# Fitting a nanobody to a charged helical face of kinesin light chain

The site on this Rotaria kinesin light chain posed an awkward chemical problem: its helices mixed glutamates, lysines and arginines with hydrophobic side chains. Burying a charge costs hydration energy, so covering such a surface means finding partners for the polar groups as well.

Target: MGEYSKALEYFKKSNKIWEISLPSNHPDLASSYNNIGGVYKNMGKYSKALEFYEKSLKIREISLPSNHPDFAQSYNNIGSMFKNMGEYSEALKYYERANKINQQSLPANHPRIASDYNNIGAVYDNMGEYSKALESSQFSYILQQHRCSV

Starting nanobody (VHH): QVQLQESGGGLVQAGGSLRVSCAASGRTIDELISAWFRQAPGKEREFLAAMSLGGKTTYGDSVRGRFTISRDYAKNSVDLQLDGLRPEDTAVYYCAAVLVLSSSYSAEKFDYWGQGTQVTVSS

Here is the predicted structure of the unmutated complex.
Amino acid sequence: MGEYSKALEYFKKSNKIWEISLPSNHPDLASSYNNIGGVYKNMGKYSKALEFYEKSLKIREISLPSNHPDFAQSYNNIGSMFKNMGEYSEALKYYERANKINQQSLPANHPRIASDYNNIGAVYDNMGEYSKALESSQFSYILQQHRCSV
Amino acid sequence: QVQLQESGGGLVQAGGSLRVSCAASGRTIDELISAWFRQAPGKEREFLAAMSLGGKTTYGDSVRGRFTISRDYAKNSVDLQLDGLRPEDTAVYYCAAVLVLSSSYSAEKFDYWGQGTQVTVSS
Repeated sequence: MGEYSKALEYFKKSNKIWEISLPSNHPDLASSYNNIGGVYKNMGKYSKALEFYEKSLKIREISLPSNHPDFAQSYNNIGSMFKNMGEYSEALKYYERANKINQQSLPANHPRIASDYNNIGAVYDNMGEYSKALESSQFSYILQQHRCSV
Repeated sequence: QVQLQESGGGLVQAGGSLRVSCAASGRTIDELISAWFRQAPGKEREFLAAMSLGGKTTYGDSVRGRFTISRDYAKNSVDLQLDGLRPEDTAVYYCAAVLVLSSSYSAEKFDYWGQGTQVTVSS
């Protein structure tokens, strides 16, 4: 817990400098907000984490193409916060959005796509949708086995 | 890149019903957190209803029980059914959307707006 407070202090110092010195749509500013969100997530402060992930996404929306992998990262982070807050229907929509972007921009056997299916499966498991959870996990397993056998 | 266009406004007698519709382009409606606001002459924009990506609905106090927000996936629209209309419901009705929202549905949180549709309720 003390290490997260120190990490937050230093990320906020860096963020303040970049807010002054960088254009408002600069990708380093988006990454800075994402880093702060990550520390709040590790502290279990999911609503605060989501606030900063939203700030990061807003910058990426105006500065990146819609299929950029940083969008998938943003949607996965946001989906994880909704899952941890028990908002499973919302989390599922964000994870599905991340998966769609990664399938459009990455090779079919990329480990991030397998991770996307695991994330979707975890949400279905929390919802009690066990058949759908198993389907998503089996697809992720098949992708991982294909990558390993190549 | 999201564009919103409202339709379905008009003149209706008190106690009547009307359906306003907001067609989205640039993204599918299930990618958008969508909301309806209204603005009466001389008043600030008022929150009416919203729908999260997961389908959770939220209503303003003045319209709870009378208005119903829904999605129409075939038309790529978010619709607002206006029932039990009163003269004080007379306003321009605005559709709004945003990609992410975790907090209150205040107007400044929404990035995309339609031009509005007039609803007039006669006594």

Every structure and binding effect described here was a computational prediction, with nothing measured. Numbering runs sequentially along each chain, without an antibody scheme. A script chose the mutations, building each mutant on the best design so far, the incumbent. The starting nanobody had no reliable modelled binding mode.

## CDR2 and the surrounding loops

The opening pair, p.Leu53Val and p.Gly54Ser in CDR2, greatly improved predicted affinity. A defined complex emerged, with Val53 resting against the target's Glu90, Lys93 and Tyr94 and hydrogen-bonding through its backbone to Glu90. Ser54 lay against target Ser89 and Glu90, also hydrogen-bonding to that glutamate. A compact hydrophobe beside a small hydroxyl plausibly suited this helix, though their contributions could not be separated. Both were carried forward.

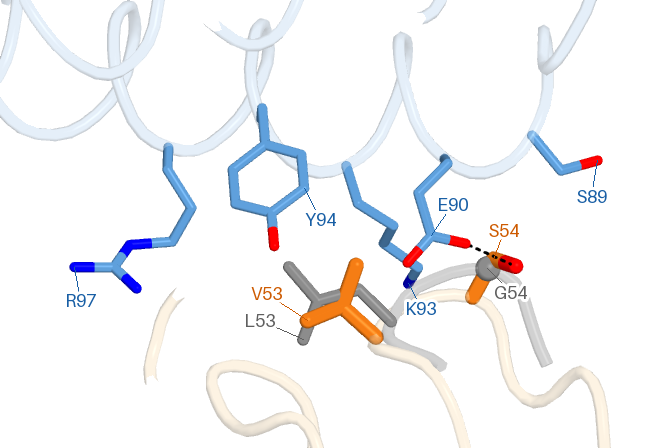
Binder p.Leu53Val and p.Gly54Ser beside target Ser89, Glu90, Lys93 and Tyr94, with old side chains gray, new ones orange and target residues blue. Here and below, any dashes link polar atoms that lie close in one sampled model; the text goes by what most predictions agree on, which may be fewer bonds.

Next came p.Asp30Glu (CDR1), p.Ser54Ala (CDR2) and p.Val100Ala (CDR3), and the computed verdict was a badly impaired binder. It could not be placed reliably. Asp30 had only grazed target Lys93, but Ala54 lacked the hydroxyl for Glu90, and Ala100 offered less to target Glu54, Leu57, Ile78 and Tyr94, where valine had nestled. Either trimming could have been costly.

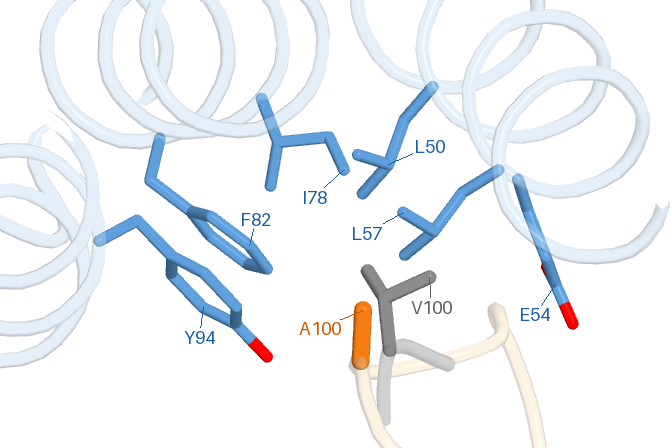
Binder p.Val100Ala overlaid on the earlier pose, near target Leu57, Ile78, Phe82 and Tyr94.

The mutant bearing p.Glu31Asp (CDR1) and p.Val53Trp (CDR2) fell far below the incumbent in predicted binding. No dependable complex remained. Glu31 had leaned on target Arg97, and aspartate had less reach. Tryptophan may also have been too bulky for valine's place against target Glu90, Lys93 and Tyr94.

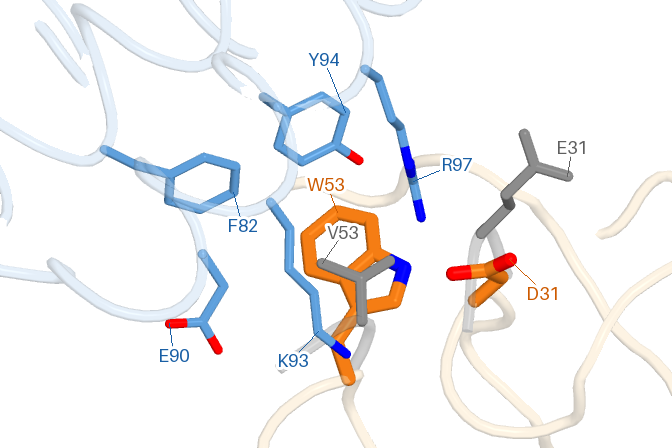
Binder p.Val53Trp and p.Glu31Asp with target Glu90, Lys93, Tyr94 and Arg97.

## The target's glutamates and their neighbours

Combining p.Ile33Val (CDR1), p.Ser52Arg (CDR2) and p.Val98Trp (CDR3) improved predicted affinity. Ser52 had hydrogen-bonded to target Glu90, whereas the longer, cationic Arg52 formed salt bridges with Glu87 and Glu90. Val98 had hardly reached target Lys58, but Trp98 lay against Lys58 and Glu61 and hydrogen-bonded to Glu54. Position 33 still only brushed target Tyr94.

Elsewhere, binder Val100 traded contact with Leu57 for Phe82, Arg27 gained a hydrogen bond to Tyr75, and Asp111 no longer sat near the like-charged Glu61. Charge pairing and the broad indole both seemed likely contributors, and the whole set entered the incumbent.

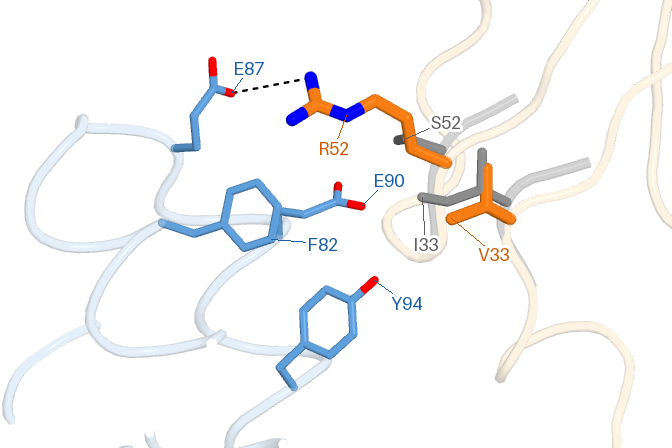
Binder p.Ser52Arg and p.Ile33Val near target Glu87, Glu90 and Tyr94.

For p.Ser54Gly (CDR2) with p.Asp111Glu and p.Tyr112Ser (CDR3), the prediction was a much poorer binder. Its placement became uncertain. Glycine removed the hydroxyl facing target Glu90, glutamate lengthened the side chain paired with target Lys58, and serine probably could not replace Tyr112's ring contact and hydrogen bond with target Glu61.

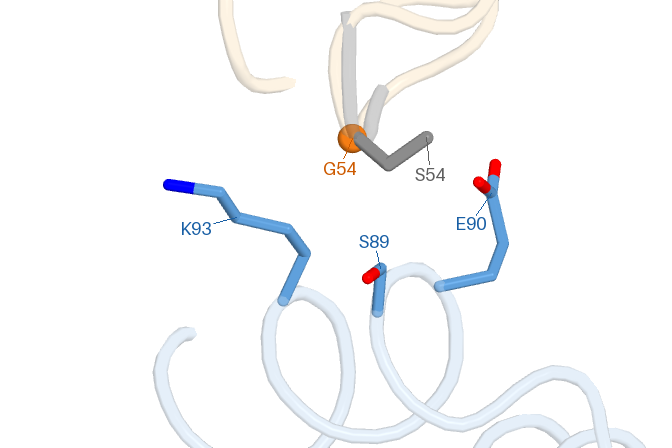
Binder p.Ser54Gly superimposed on the earlier pose, beside target Ser89, Glu90 and Lys93.

The binder carrying p.Arg52Gly (CDR2) and p.Tyr112Phe (CDR3) was computed to underperform the incumbent by a wide margin. It had no convincing binding mode. Both mutations removed polar partners for target carboxylates: the guanidinium at Glu87 and Glu90, and the phenolic hydroxyl at Glu61. Keeping an aromatic ring at 112 did not rescue this pair.

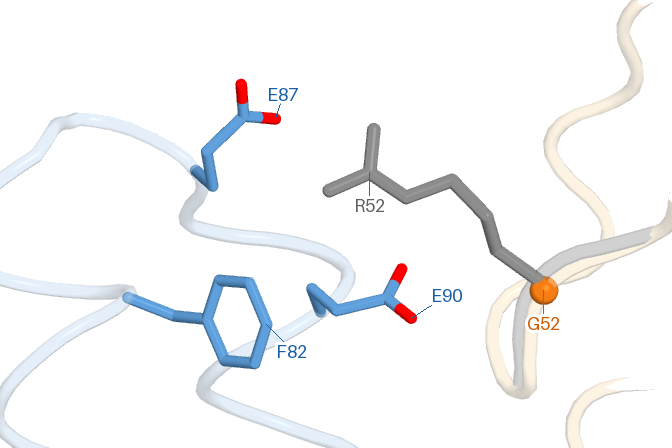
Binder p.Arg52Gly laid onto the earlier pose, near target Glu87 and Glu90.

Together, p.Asp30Glu and p.Glu31Asp (CDR1) and p.Arg52Ser (CDR2) sharply weakened predicted affinity. The complex lost definition. The acid swap preserved charge but changed its reach near target Arg97, which Asp30 had skimmed and Glu31 had held through a backbone hydrogen bond. Serine could not make Arg52's salt bridges, although it had served in an earlier incumbent, so the CDR1 changes may have shared the blame.

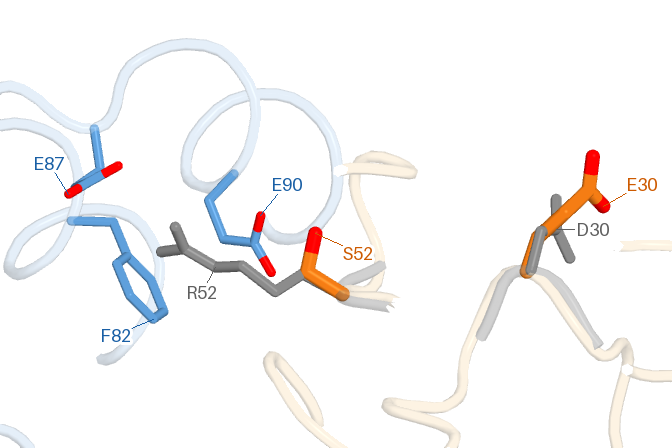
Binder p.Arg52Ser and p.Asp30Glu overlaid on the earlier pose, with target Phe82, Glu87 and Glu90.

A mutant with p.Val33Ala (CDR1), p.Ser54Arg and p.Lys56His (CDR2), and p.Tyr112Arg (CDR3) came out severely impaired in the modelling. No trustworthy arrangement was found. Val33 had contributed little direct contact, while Tyr112 had engaged target Glu61. Arginine may have crowded Ser54's spot beside target Ser89 and Glu90, and mostly neutral histidine was a poor substitute in Lys56's salt bridge to target Glu87.

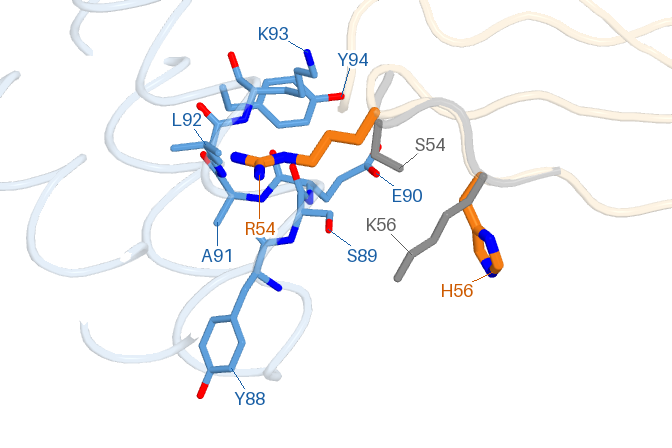
Binder p.Ser54Arg and p.Lys56His placed on the earlier pose, around target Ser89, Glu90 and Lys93.

## CDR1, CDR3 and their partners

The mutant pairing p.Arg27Lys (CDR1) with p.Ser54Gly (CDR2) trailed the incumbent badly in computed binding. Its docking was unresolved. Arg27 had formed a salt bridge with target Glu61, touched Ser66 and hydrogen-bonded to Tyr75. Lysine kept the charge without guanidinium's spread of donors, but the missing Ser54 hydroxyl was an equally available explanation.

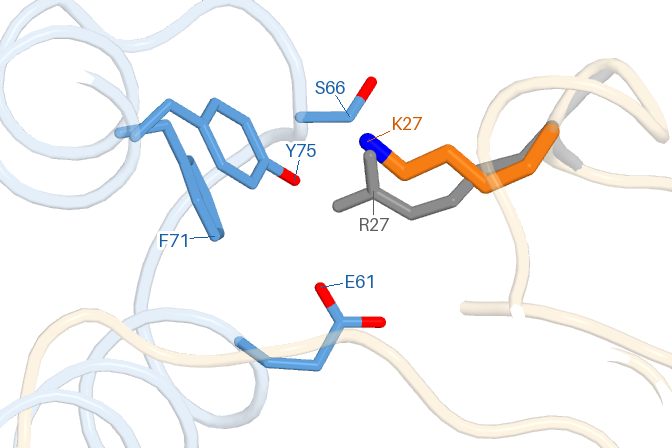
Binder p.Arg27Lys superimposed on the earlier pose, near target Glu61, Ser66 and Tyr75.

Introducing p.Glu31Ile (CDR1) and p.Leu101Gln (CDR3) greatly reduced predicted affinity. The model no longer settled on a complex. Isoleucine removed an acid beside target Arg97, while glutamine put a polar amide where leucine had lightly touched target Phe82 and Tyr94. Either could have been a chemical mismatch.

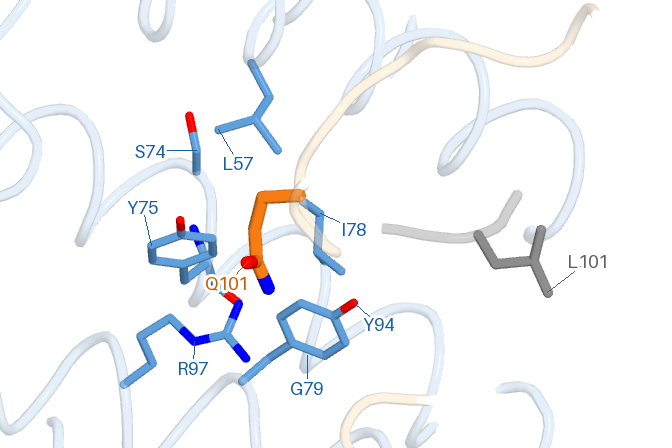
Binder p.Leu101Gln laid onto the earlier pose, with target Leu57, Ile78 and Tyr94.

The CDR3 combination p.Trp98Lys, p.Leu101Tyr and p.Tyr112Arg gave a roughly equivalent predicted binder. Lys98 replaced tryptophan's hydrogen bond and packing with a salt bridge to target Glu54. Tyr101 remained peripheral, skimming target Leu50 and Phe82, and Arg112 held no lasting contact. New backbone hydrogen bonds, from binder Leu99 and Val100 to Glu54 and from Ser102 to Ser47, may have compensated. Tyr112 was thus replaceable in this setting, but the incumbent stayed.

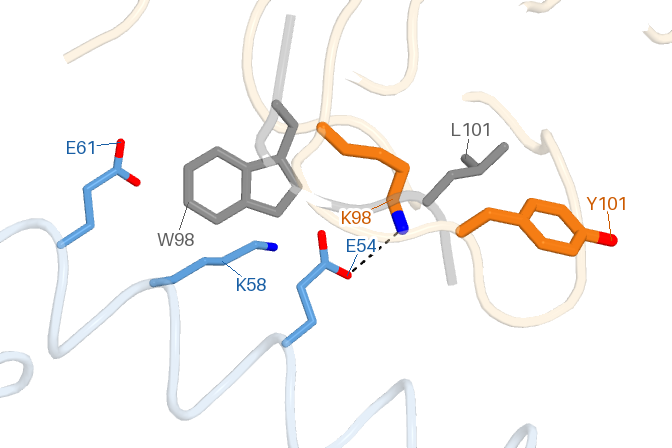
Binder p.Trp98Lys and p.Leu101Tyr with target Glu54, Lys58 and Glu61.

The binder with p.Glu31Asp (CDR1) and p.Ser54Gly (CDR2) did far worse than the incumbent in the prediction. Here the complex remained interpretable. Asp31 preserved the contacts with target Arg97, whereas Gly54 kept only its backbone hydrogen bond to Glu90, losing the packing and the side-chain bond. Binder Lys56 also let go of Glu87. Although binder Asp30 gained a salt bridge to Lys93 and Ser102 a backbone bond to Glu54, a loosened CDR2 seemed the likeliest cause.

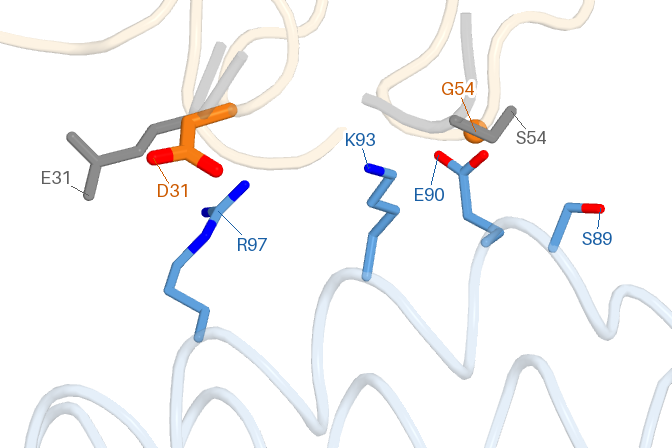
Binder p.Ser54Gly and p.Glu31Asp beside target Ser89, Glu90, Lys93 and Arg97.

Adding p.Thr28Pro (CDR1) with p.Ser103Gly, p.Ser106Thr and p.Asp111Arg (CDR3) raised predicted affinity. Positions 28, 103 and 106 had no persistent target contact before or after. The charge reversal at 111 switched its salt bridge from target Lys58 to Glu61, while binder Arg27 released Glu61 and Tyr75. Binder Asp30 paired with Lys93, and Ser102 gained a backbone hydrogen bond to Glu54. Arg111 was the most visible change, but proline and glycine could also have reshaped the loops. All were retained.

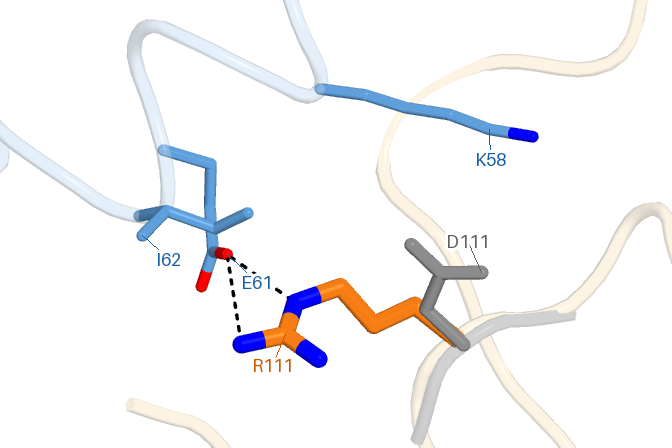
Binder p.Asp111Arg near target Lys58, Glu61 and Ile62.

With p.Arg27His and p.Asp30Asn (CDR1), p.Ser54Asn (CDR2) and p.Arg111Tyr (CDR3), the computed verdict was a heavily impaired binder. Its position on the target was unclear. Histidine might have eased Arg27's repulsion from target Arg97, but neutral residues at 30 and 111 could not form the salt bridges to target Lys93 and Glu61. Asparagine may also have fitted less well than serine against target Glu90.

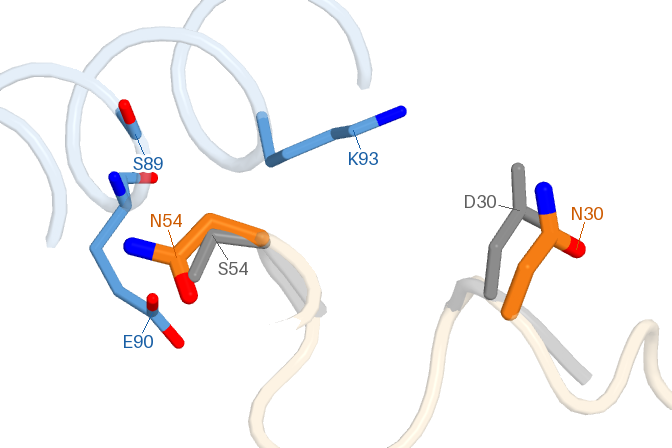
Binder p.Ser54Asn and p.Asp30Asn overlaid on the earlier pose, by target Ser89, Glu90 and Lys93.

The mutant bearing p.Val33Thr (CDR1), p.Leu101Ala and p.Ser102Trp (CDR3) was predicted to perform about like the incumbent. Positions 33 and 101 remained marginal contacts. Ser102 had touched target Leu50 and Glu51 and hydrogen-bonded to Glu54. Trp102 spread further, onto Glu54 and Phe82, but hydrogen-bonded to Ser47 instead. Binder Asp30 lost its Lys93 salt bridge, while Arg27's unfavorable approach to Arg97 disappeared. The gains and losses apparently cancelled, and the mutations were not kept.

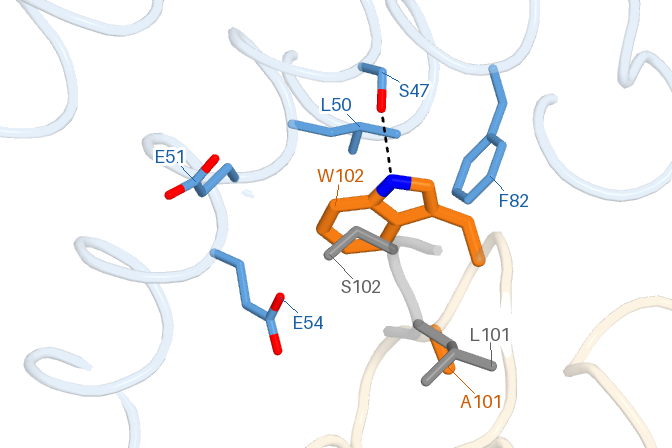
Binder p.Ser102Trp and p.Leu101Ala, with the old binder laid onto the new pose, near target Ser47, Leu50, Glu51, Glu54 and Phe82.

## The assembled interface

The best design overall was the mutant that introduced Arg111. It was predicted to bind far better than the start, with moderate confidence in its interface.

Final nanobody: QVQLQESGGGLVQAGGSLRVSCAASGRPIDELVSAWFRQAPGKEREFLAAMRVSGKTTYGDSVRGRFTISRDYAKNSVDLQLDGLRPEDTAVYYCAAWLVLSGSYTAEKFRYWGQGTQVTVSS

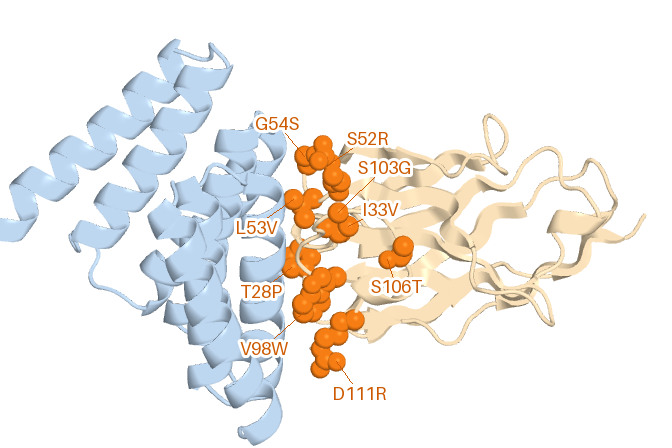
The final complex, with the target pale blue, the binder pale orange and side chains differing from the start as orange spheres.

Because mutations always came in groups, the preferences at individual positions remained inferences. The predictions favored a CDR2 organized around target Glu87 and Glu90: cationic Arg52 and Lys56, compact hydrophobic Val53, and a small hydroxyl at Ser54. In CDR1, they favored acids at 30 and 31, facing target Lys93, Arg97 and Lys100, although Arg27 still sat uncomfortably near Arg97.

In CDR3, they favored hydrophobic Leu99 and Val100 over the target's Leu57, Ile78, Phe82 and Tyr94 patch, bordered by donors: Trp98 and Ser102 for target Glu54, and Arg111 and Tyr112 for Glu61. Positions 33, 98, 101, 102 and 112 accepted alternatives in certain combinations, without a net gain.

The changes to avoid, on these predictions, were replacing Ser54 or Glu31, removing the positive charges at 52 and 56, enlarging Val53 and trimming Val100. Every mutant containing one of them fared much worse.